This site on a DUF1684 domain-containing protein from Sphingobacteriaceae poses a mixed chemical problem: acidic and basic side chains lie among leucines and tyrosines. A binder, here a nanobody, must cover the nonpolar patches while accommodating charges of both signs. All structures and binding effects below are computed estimates that would need experimental confirmation.

Target sequence: MKIFTFLLLLISMNSFAQSYAEQIAKHREAYMQDFIKDERAPLKKSDLQNLHFYDADSTYKIFATIALLKNEKVFKMPAFNGSSSDYYRYAHVNFVLDEKKIQMTLYRSVALSNNPLYKDHLFLPFTDETNNKETYGGGRYIDLDAKEIVDNHIEIDFNKAYNPYCAFSEGYRCPVPPEENDLQLAIKAGEKLYTGKKKHQK

Starting nanobody, which is the first working design: EVQLVESGGGLVQAGGSLRLFCAASGFTVSDYLVAWLRQAPGKRREWVALINRAGSTRYADSVKDRFTISRDNAKNTVSLQMNSLKPEDTAIYFCARLPSNLRLLWGQGTQVTVSS

Predicted starting complex, target first:
């Protein structure tokens, strides 16, 4: 009877809690399907086999402290194609990873902040030591929502870092990650270098 | 396959109520911002209500205090309770999800018709 009760508890725990790896795999499947569903996306179904990711690693799911910035001026964030768009610095996030203290800046797009659907959107562009090795040389992005800030903390999951569309194709405007978000360590999580042929949009 | 399927539309008299449902497959609704939008004949699509990953909600001024968006994580659904319906609420209602590239993905829509 005690062995039977213990077995039922284990079955219930396994059925109730999906592994972190399974949660990330589900997120990645949805991400890949978005290329098919979005008319502006650069990839087709046959290209999806050339998308790669680091194995899910929960040590790259970070519980960061966040400090909101006040009175920040609008600035022009450059894009790789030579254009720019209006952003402002919204907050600093601070955490420890691999025994290193890290600060990153979260940005808010002026254009998106005027759209009710994107009003709370926060942008986290970054570069790290994996770029031009295992990951795209132009850096990677994470999207956050200001309403996810709880008790001066926010979760940042590098396993959900993704490539700009510029990694797959010409003809997109992709913000250049600011120098202040150039991390002095290897973030071995999230999307890896695309191995297919880069698309040329005329 | 990633899909959003709307249901619960129909014909209702002014002052009545309807509940719309958005069933998601291929992704977890609580991992994304999910919104309801609507498009009346001859008009542009407009946002109605949204619920973000943290569960916070927002509403368009035209529906505030009449409509309620909610999320059921166990059923992987988002719903829209619509009370005190008016003829101007007549539209096709769409469920949408914000993907990582900041573009909404849409369902096929469900018709709501409010008769006077």
């Amino acid at each position: 009877m005690k062995i039977f009760t213990f077995l039922l508890l284990l079955i219930s725990m396994n059925s109730f809690a999906q592994s972190y790896a399974e949660q990330i795999a589900k997120h990645r499947e949805a991400y890949m399907q978005d290329f098919i569903k979005d008319e502006r996306a650069p990839l087709k179904k046959s290209d999806l086999q050339n998308l790669h990711f680091y194995d899910a690693d929960s040590t790259y799911k970070i519980f960061a402290t966040i400090a909101l910035l006040k009175n920040e001026k609008v600035f022009k964030m450059p894009a790789f194609n030579g254009s720019s768009s209006d952003y402002y610095r919204y907050a600093h996030v601070n955490f420890v990873l691999d025994e290193k203290k890290i600060q990153m800046t979260l940005y808010r797009s002026v254009a998106l902040s005027n759209n009710p659907l994107y009003k709370d959107h926060l942008f986290l562009p970054f570069t790290d030591e994996t770029n031009n090795k295992e990951t795209y040389g132009g850096g990677r992005y994470i999207d956050l929502d200001a309403k996810e800030i709880v008790d001066n903390h926010i979760e940042i999951d590098f396993n959900k870092a993704y490539n700009p569309y510029c990694a797959f194709s010409e003809g997109y405007r992709c913000p250049v990650p600011p120098e202040e978000n150039d991390l002095q360590l290897a973030i071995k999580a999230g999307e890896k270098l695309y191995t297919g042929k880069k698309k040329h949009q005329k | 396959e990633v899909q959003l399927v709307e249901s619960g539309g129909g014909l209702v008299q002014a002052g009545g109520s309807l509940r719309l449902f958005c069933a998601a497959s291929g992704f977890t609704v609580s991992d994304y911002l999910v919104a309801w939008l609507r498009q009346a004949p001859g008009k542009r699509r407009e946002w109605v209500a949204l619920i973000n990953r943290a569960g916070s909600t927002r509403y368009a001024d035209s529906v505030k205090d009449r409509f309620t968006i909610s999320r059921d994580n166990a059923k992987n659904t988002v719903s829209l309770q619509m009370n005190s319906l008016k003829p101007e609420d007549t539209a096709i209602y769409f469920c949408a999800r914000l993907p990582s590239n900041l573009r909404l993905l849409w369902g096929q829509g469900t018709q709501v018709t409010v008769s006077s």

Both chains are numbered sequentially, not by an antibody scheme. Every change is made in the binder.

## Mutant 1

Problem: Are T28Q in CDR1, R53L in CDR2 and L102Q in CDR3 together likely to harm binding?

Solution: Yes, they are predicted to be very harmful, and the working design stands. Binder T28 hydrogen-bonded to target K26, R53 formed a salt bridge with target E148, and L102 lay against target H121. The mutant has no reliable placement, and no single change can be blamed.

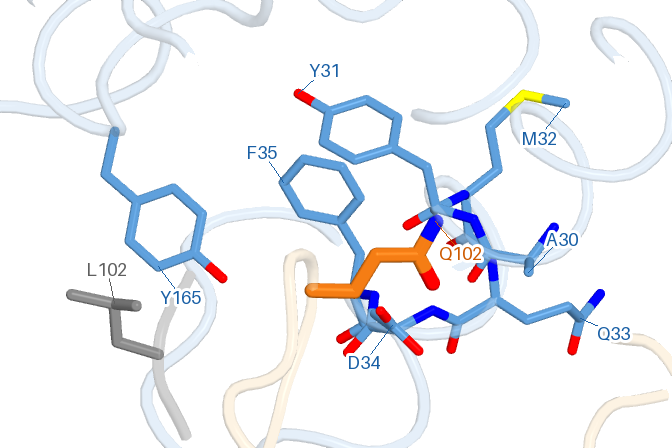
L102Q overlaid on the earlier pose near target Y31, D34 and F35, with the old side chain gray, the new one orange and target residues blue. Dashes in these pictures mark polar contacts in a single prediction; a bond that most other predictions lack is treated as absent in the text.

## Mutant 2

Problem: Would you expect N52H in CDR2 to destabilise the complex?

Solution: No, the complex is likely stabilised, and N52H is carried forward. Asparagine hydrogen-bonded to target D145. Histidine bonds to both D145 and D120 and packs against K147. Its ring has two nitrogens, which plausibly lets it bridge the two aspartates.

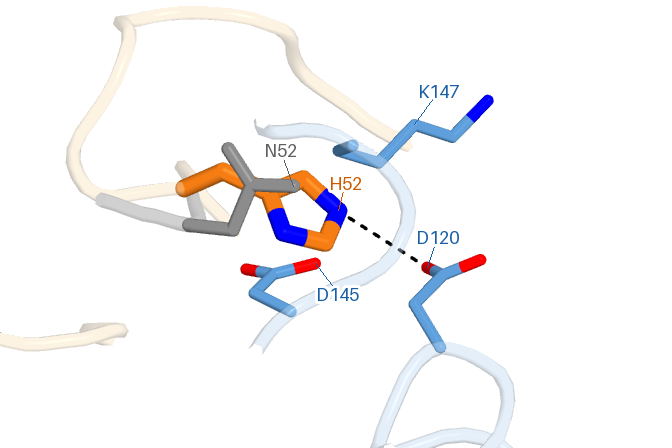
N52H with target D120, D145 and K147.

## Mutant 3

Problem: Would the H52Q mutant outcompete the working design for the target?

Solution: No, it is predicted to lose by a wide margin, so histidine stays. The binder shifts, leaving Q52 against target E179, away from both aspartates, and binder R58 loses its salt bridge to target D120. Polarity alone seems insufficient here; the ring's shape may matter too.

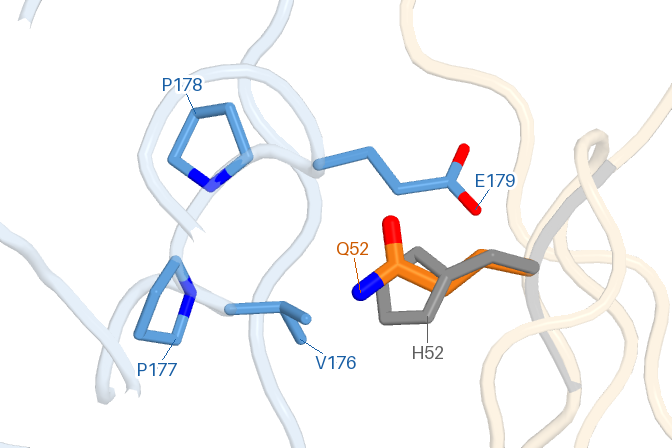
H52Q near target P177, P178 and E179, with the old binder overlaid on the mutant's pose.

## Mutant 4

Problem: Sort Y32F in CDR1, with L102Q and L104S in CDR3, into one of three bins: stronger binder, weaker binder or no change.

Solution: Essentially no change is predicted, and the working design stays. Binder Y32 only grazed the target, but L102 packed against target L112, Y118 and H121, and L104 against L117. In the mutant, F32 and Q102 find no consistent partner, and S104 just brushes target G82. The contacts do not explain the tie. Because the pose differs, it says little about the leucines' value in the original one.

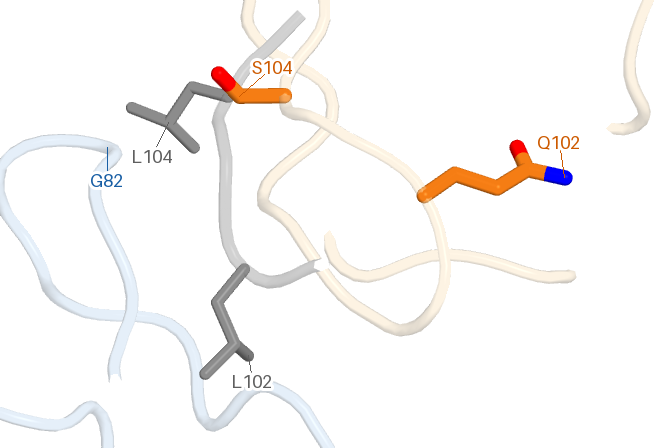
L102Q and L104S with target G82, the old binder overlaid on the mutant's pose.

## Mutant 5

Problem: After S56V and R58Y in CDR2 and P99M in CDR3, how well does this binder bind?

Solution: Probably much better than before, and all three are carried forward. Binder V56 packs against target K147, which serine hardly reached. R58 had a salt bridge to target D120 but sat near the like charge of K119; Y58 packs against K119 and K147 and hydrogen-bonds to K147. M99 rests on target D34 and D38, whereas proline only skimmed D34. Uncharged groups covering the lysines' hydrocarbon stems could explain the gain, though the credit cannot be divided.

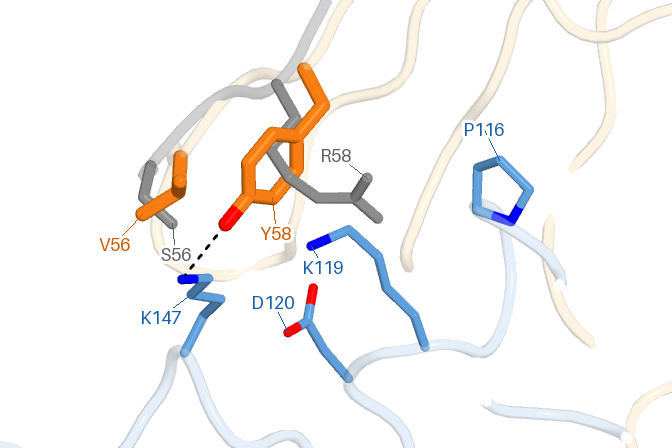
R58Y and S56V with target P116, K119, D120 and K147.

## Mutant 6

Problem: Pick the word for predicted binding after R103G in CDR3: stronger or weaker?

Solution: Stronger, so G103 joins the working design. Arginine formed a salt bridge with target D38 but also pressed against the positive R40. Glycine gives up both, while binder L102 gains packing on target L112, and L104 on L117. Relief from repulsion, or a loop freer to settle, may outweigh the lost bridge.

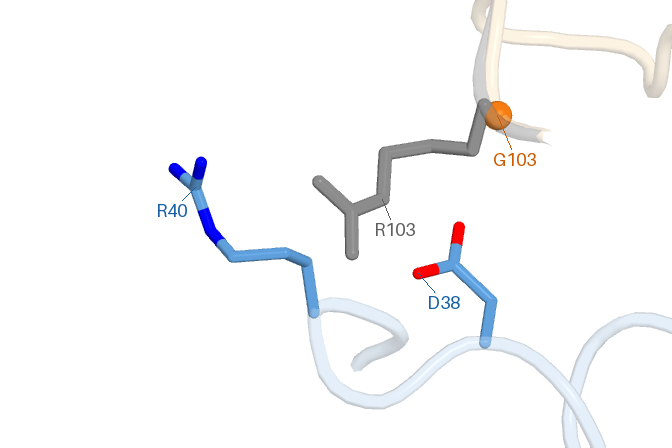
R103G with target D38 and R40.

## Mutant 7

Problem: Is R97N in CDR3 likely to harm binding?

Solution: Yes, the predicted harm is large, and arginine stays. Binder R97 formed a salt bridge with target D34; with the shorter, neutral asparagine, no dependable pose emerges. This charge pair appears to anchor the loop.

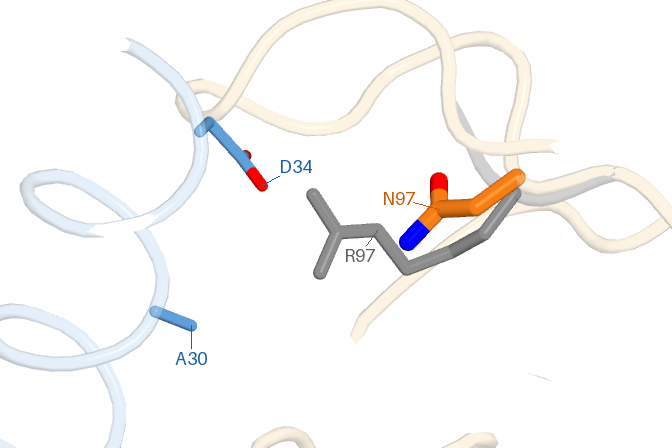
R97N overlaid on the earlier pose, with target A30 and D34.

## Mutant 8

Problem: Would you expect H52N, Y58R and M99P together to destabilise the complex?

Solution: Yes, it is likely to be greatly destabilised, so none is kept. These reversions remove histidine's bridge between target D120 and D145, tyrosine's bonds to target K119 and K147, and methionine's packing on target D34, K37 and D38. No convincing pose remains, which supports the three residues as a group.

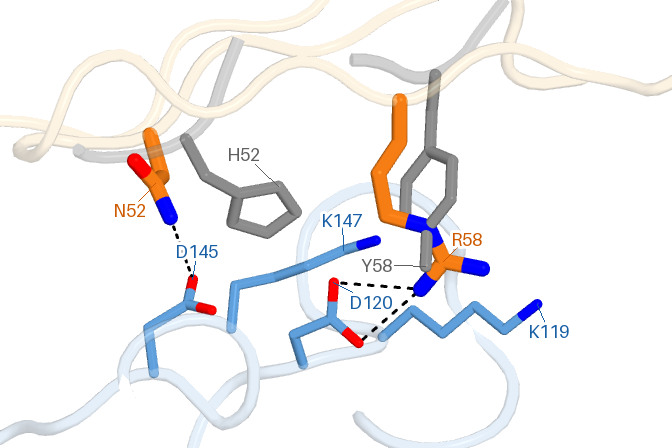
Y58R and H52N with target K119, D120, D145 and K147.

## Mutant 9

Problem: Would a mutant with H52N, plus L98P and N101R in CDR3, outcompete the working design?

Solution: No, it would plausibly lose, and it is set aside. Binder N52 only grazes target D145 and K147, and P98 loses leucine's packing on target Y118. Like the asparagine it replaces, R101 meets target Y162 and Y165, and it adds hydrogen bonds to Y31, R40 and N163. New bonds at one position need not offset losses at others.

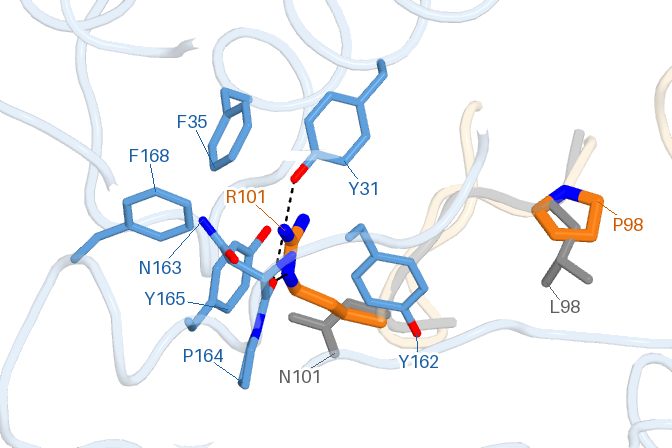
N101R and L98P with target Y31, Y162, N163 and Y165.

## Mutant 10

Problem: Which bin suits F27W in CDR1, L50I in CDR2 and L98W together: stronger, weaker or no change?

Solution: A much weaker binder is predicted, so the working design stands. Binder W27, like phenylalanine, hardly meets the target. I50 keeps target L117 but loses P116, and W98 spreads from target Y118 onto H121 and D143. Elsewhere, binder T28 loses its bond to target K26. The larger rings may displace their neighbours, but no change is isolated.

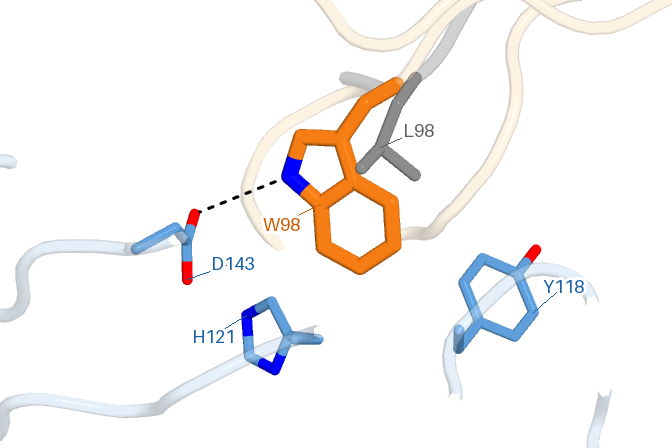
L98W with target Y118, H121 and D143.

## Mutant 11

Problem: After G26R and L33S in CDR1, along with L104M, how well does this binder bind?

Solution: Probably far less well, and none is retained. Binder positions 26 and 33 make only glancing contact before and after, and M104 packs on target L117 as leucine did. Binder N101 loses its backbone hydrogen bond to target Y162. These differences hardly explain so large a drop; altered loop shape is one possibility.

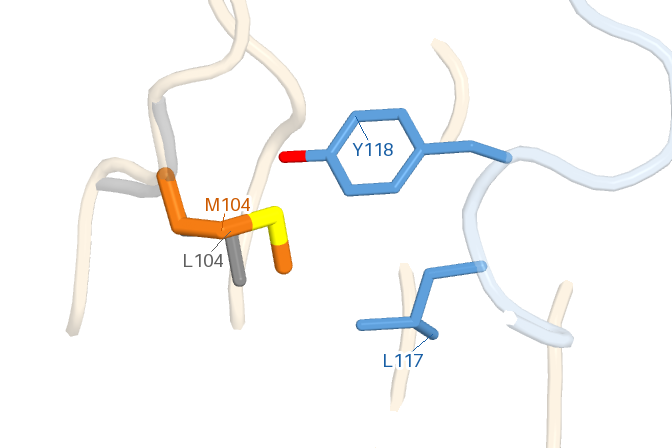
L104M with target L117 and Y118.

## Mutant 12

Problem: Is the predicted binding of the L102G mutant stronger or weaker?

Solution: Much weaker, so leucine stays. Binder L102 packed against target L112, Y118 and H121, with a backbone hydrogen bond to Y118. Glycine merely brushes target R40 and Y118, and binder N101 loses its bond to target Y162. In this pose, leucine seems both to fill a nonpolar patch and to position the neighbouring backbone.

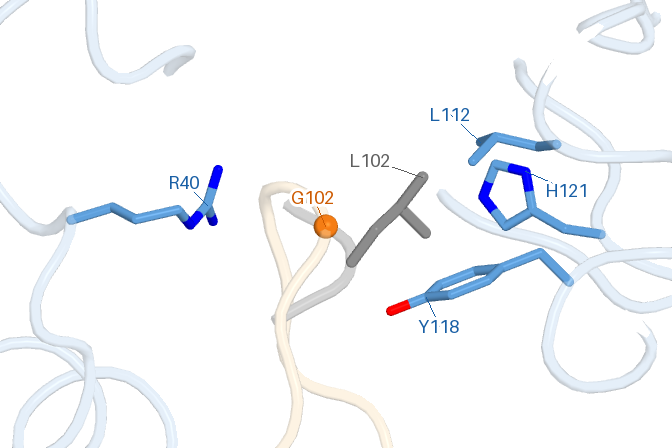
L102G with target R40, L112, Y118 and H121.

## Mutant 13

Problem: Is L98I likely to harm binding?

Solution: Yes, it is likely harmful, and L98 is retained. Both isomers pack on target Y118, so the contacts leave the difference unexplained. Isoleucine branches nearer the backbone and may fit the loop less well. Together with the proline and tryptophan mutants, this suggests a position sensitive to shape.

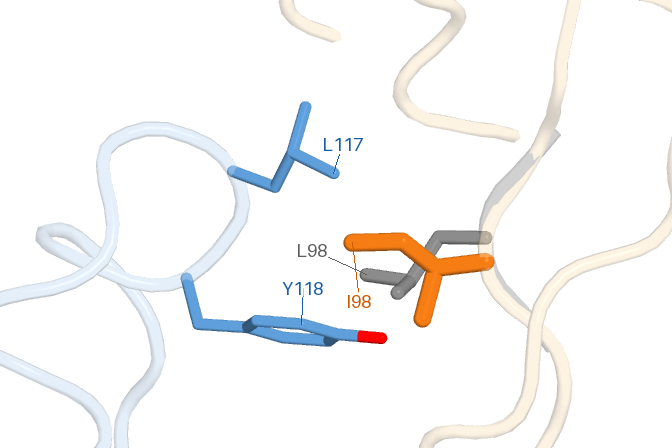
L98I with target L117 and Y118.

## Mutant 14

Problem: Would you expect F27L to destabilise the complex?

Solution: Yes, it is predicted to be much less stable, so phenylalanine stays. Either side chain only skims target A30. However, binder T28 loses its bond to target K26, and V2 and M99 stop packing on target K37, despite a few gains elsewhere. Binder F27 may hold CDR1 in shape, consistent with T28 also losing its bond in the mutant containing F27W.

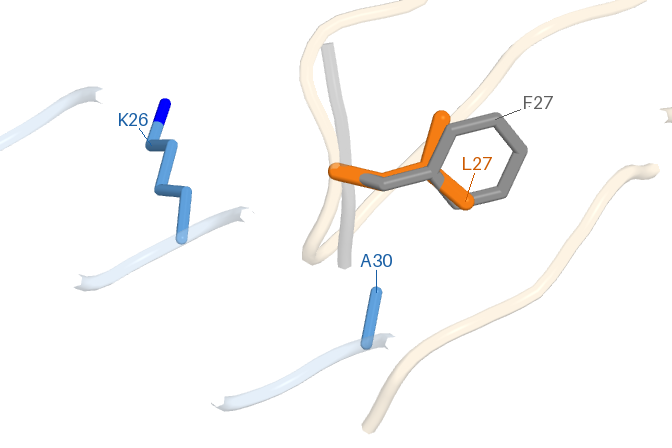
F27L with target K26 and A30.

## Mutant 15

Problem: Would V56W, R97E and L102D together outcompete the working design?

Solution: No, the mutant is predicted to lose heavily and is not kept. Tryptophan replaces the compact valine on target K147, glutamate replaces the positive partner of target D34, and aspartate replaces the leucine on target L112, Y118 and H121. No trustworthy pose results. Charge repulsion and lost nonpolar packing are plausible causes, but they cannot be separated.

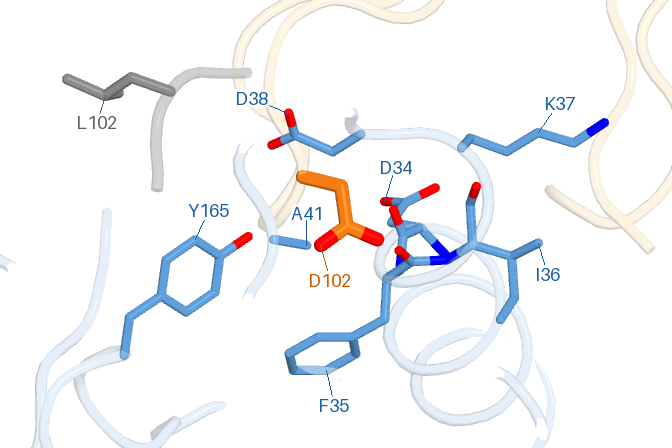
L102D overlaid on the earlier pose near target D34, F35, D38 and Y165.

## What this target wants

The best design is mutant 6, carrying N52H, S56V, R58Y, P99M and R103G. Its interface is confidently modelled, and it is predicted to bind much better than the starting nanobody.

Final sequence: EVQLVESGGGLVQAGGSLRLFCAASGFTVSDYLVAWLRQAPGKRREWVALIHRAGVTYYADSVKDRFTISRDNAKNTVSLQMNSLKPEDTAIYFCARLMSNLGLLWGQGTQVTVSS

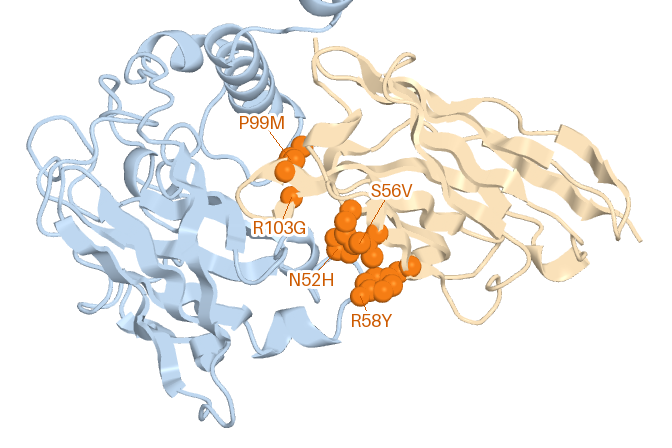
The final complex, with the target pale blue, the binder pale orange and side chains that differ from the start as orange spheres.

In CDR2, the predictions favor histidine at binder position 52, bridging target D120 and D145. They favor V56 and Y58 against the target's lysines K147 and K119, although these were gained only as a set with M99.

In CDR3, they favor a positive R97 facing target D34, leucine at 98 on target Y118, and leucine at 102 against target L112, Y118 and H121. Glycine is preferred to arginine at 103, beside target R40. In CDR1, F27 seems to matter as a support despite its scant contact.

The predictions argue against removing the charge at 97, stripping the side chain from 102, or assuming that a similar residue will do at 27, 52 or 98. An extra contact, even a salt bridge, appears worthwhile only when the surrounding charges and loop shape suit it.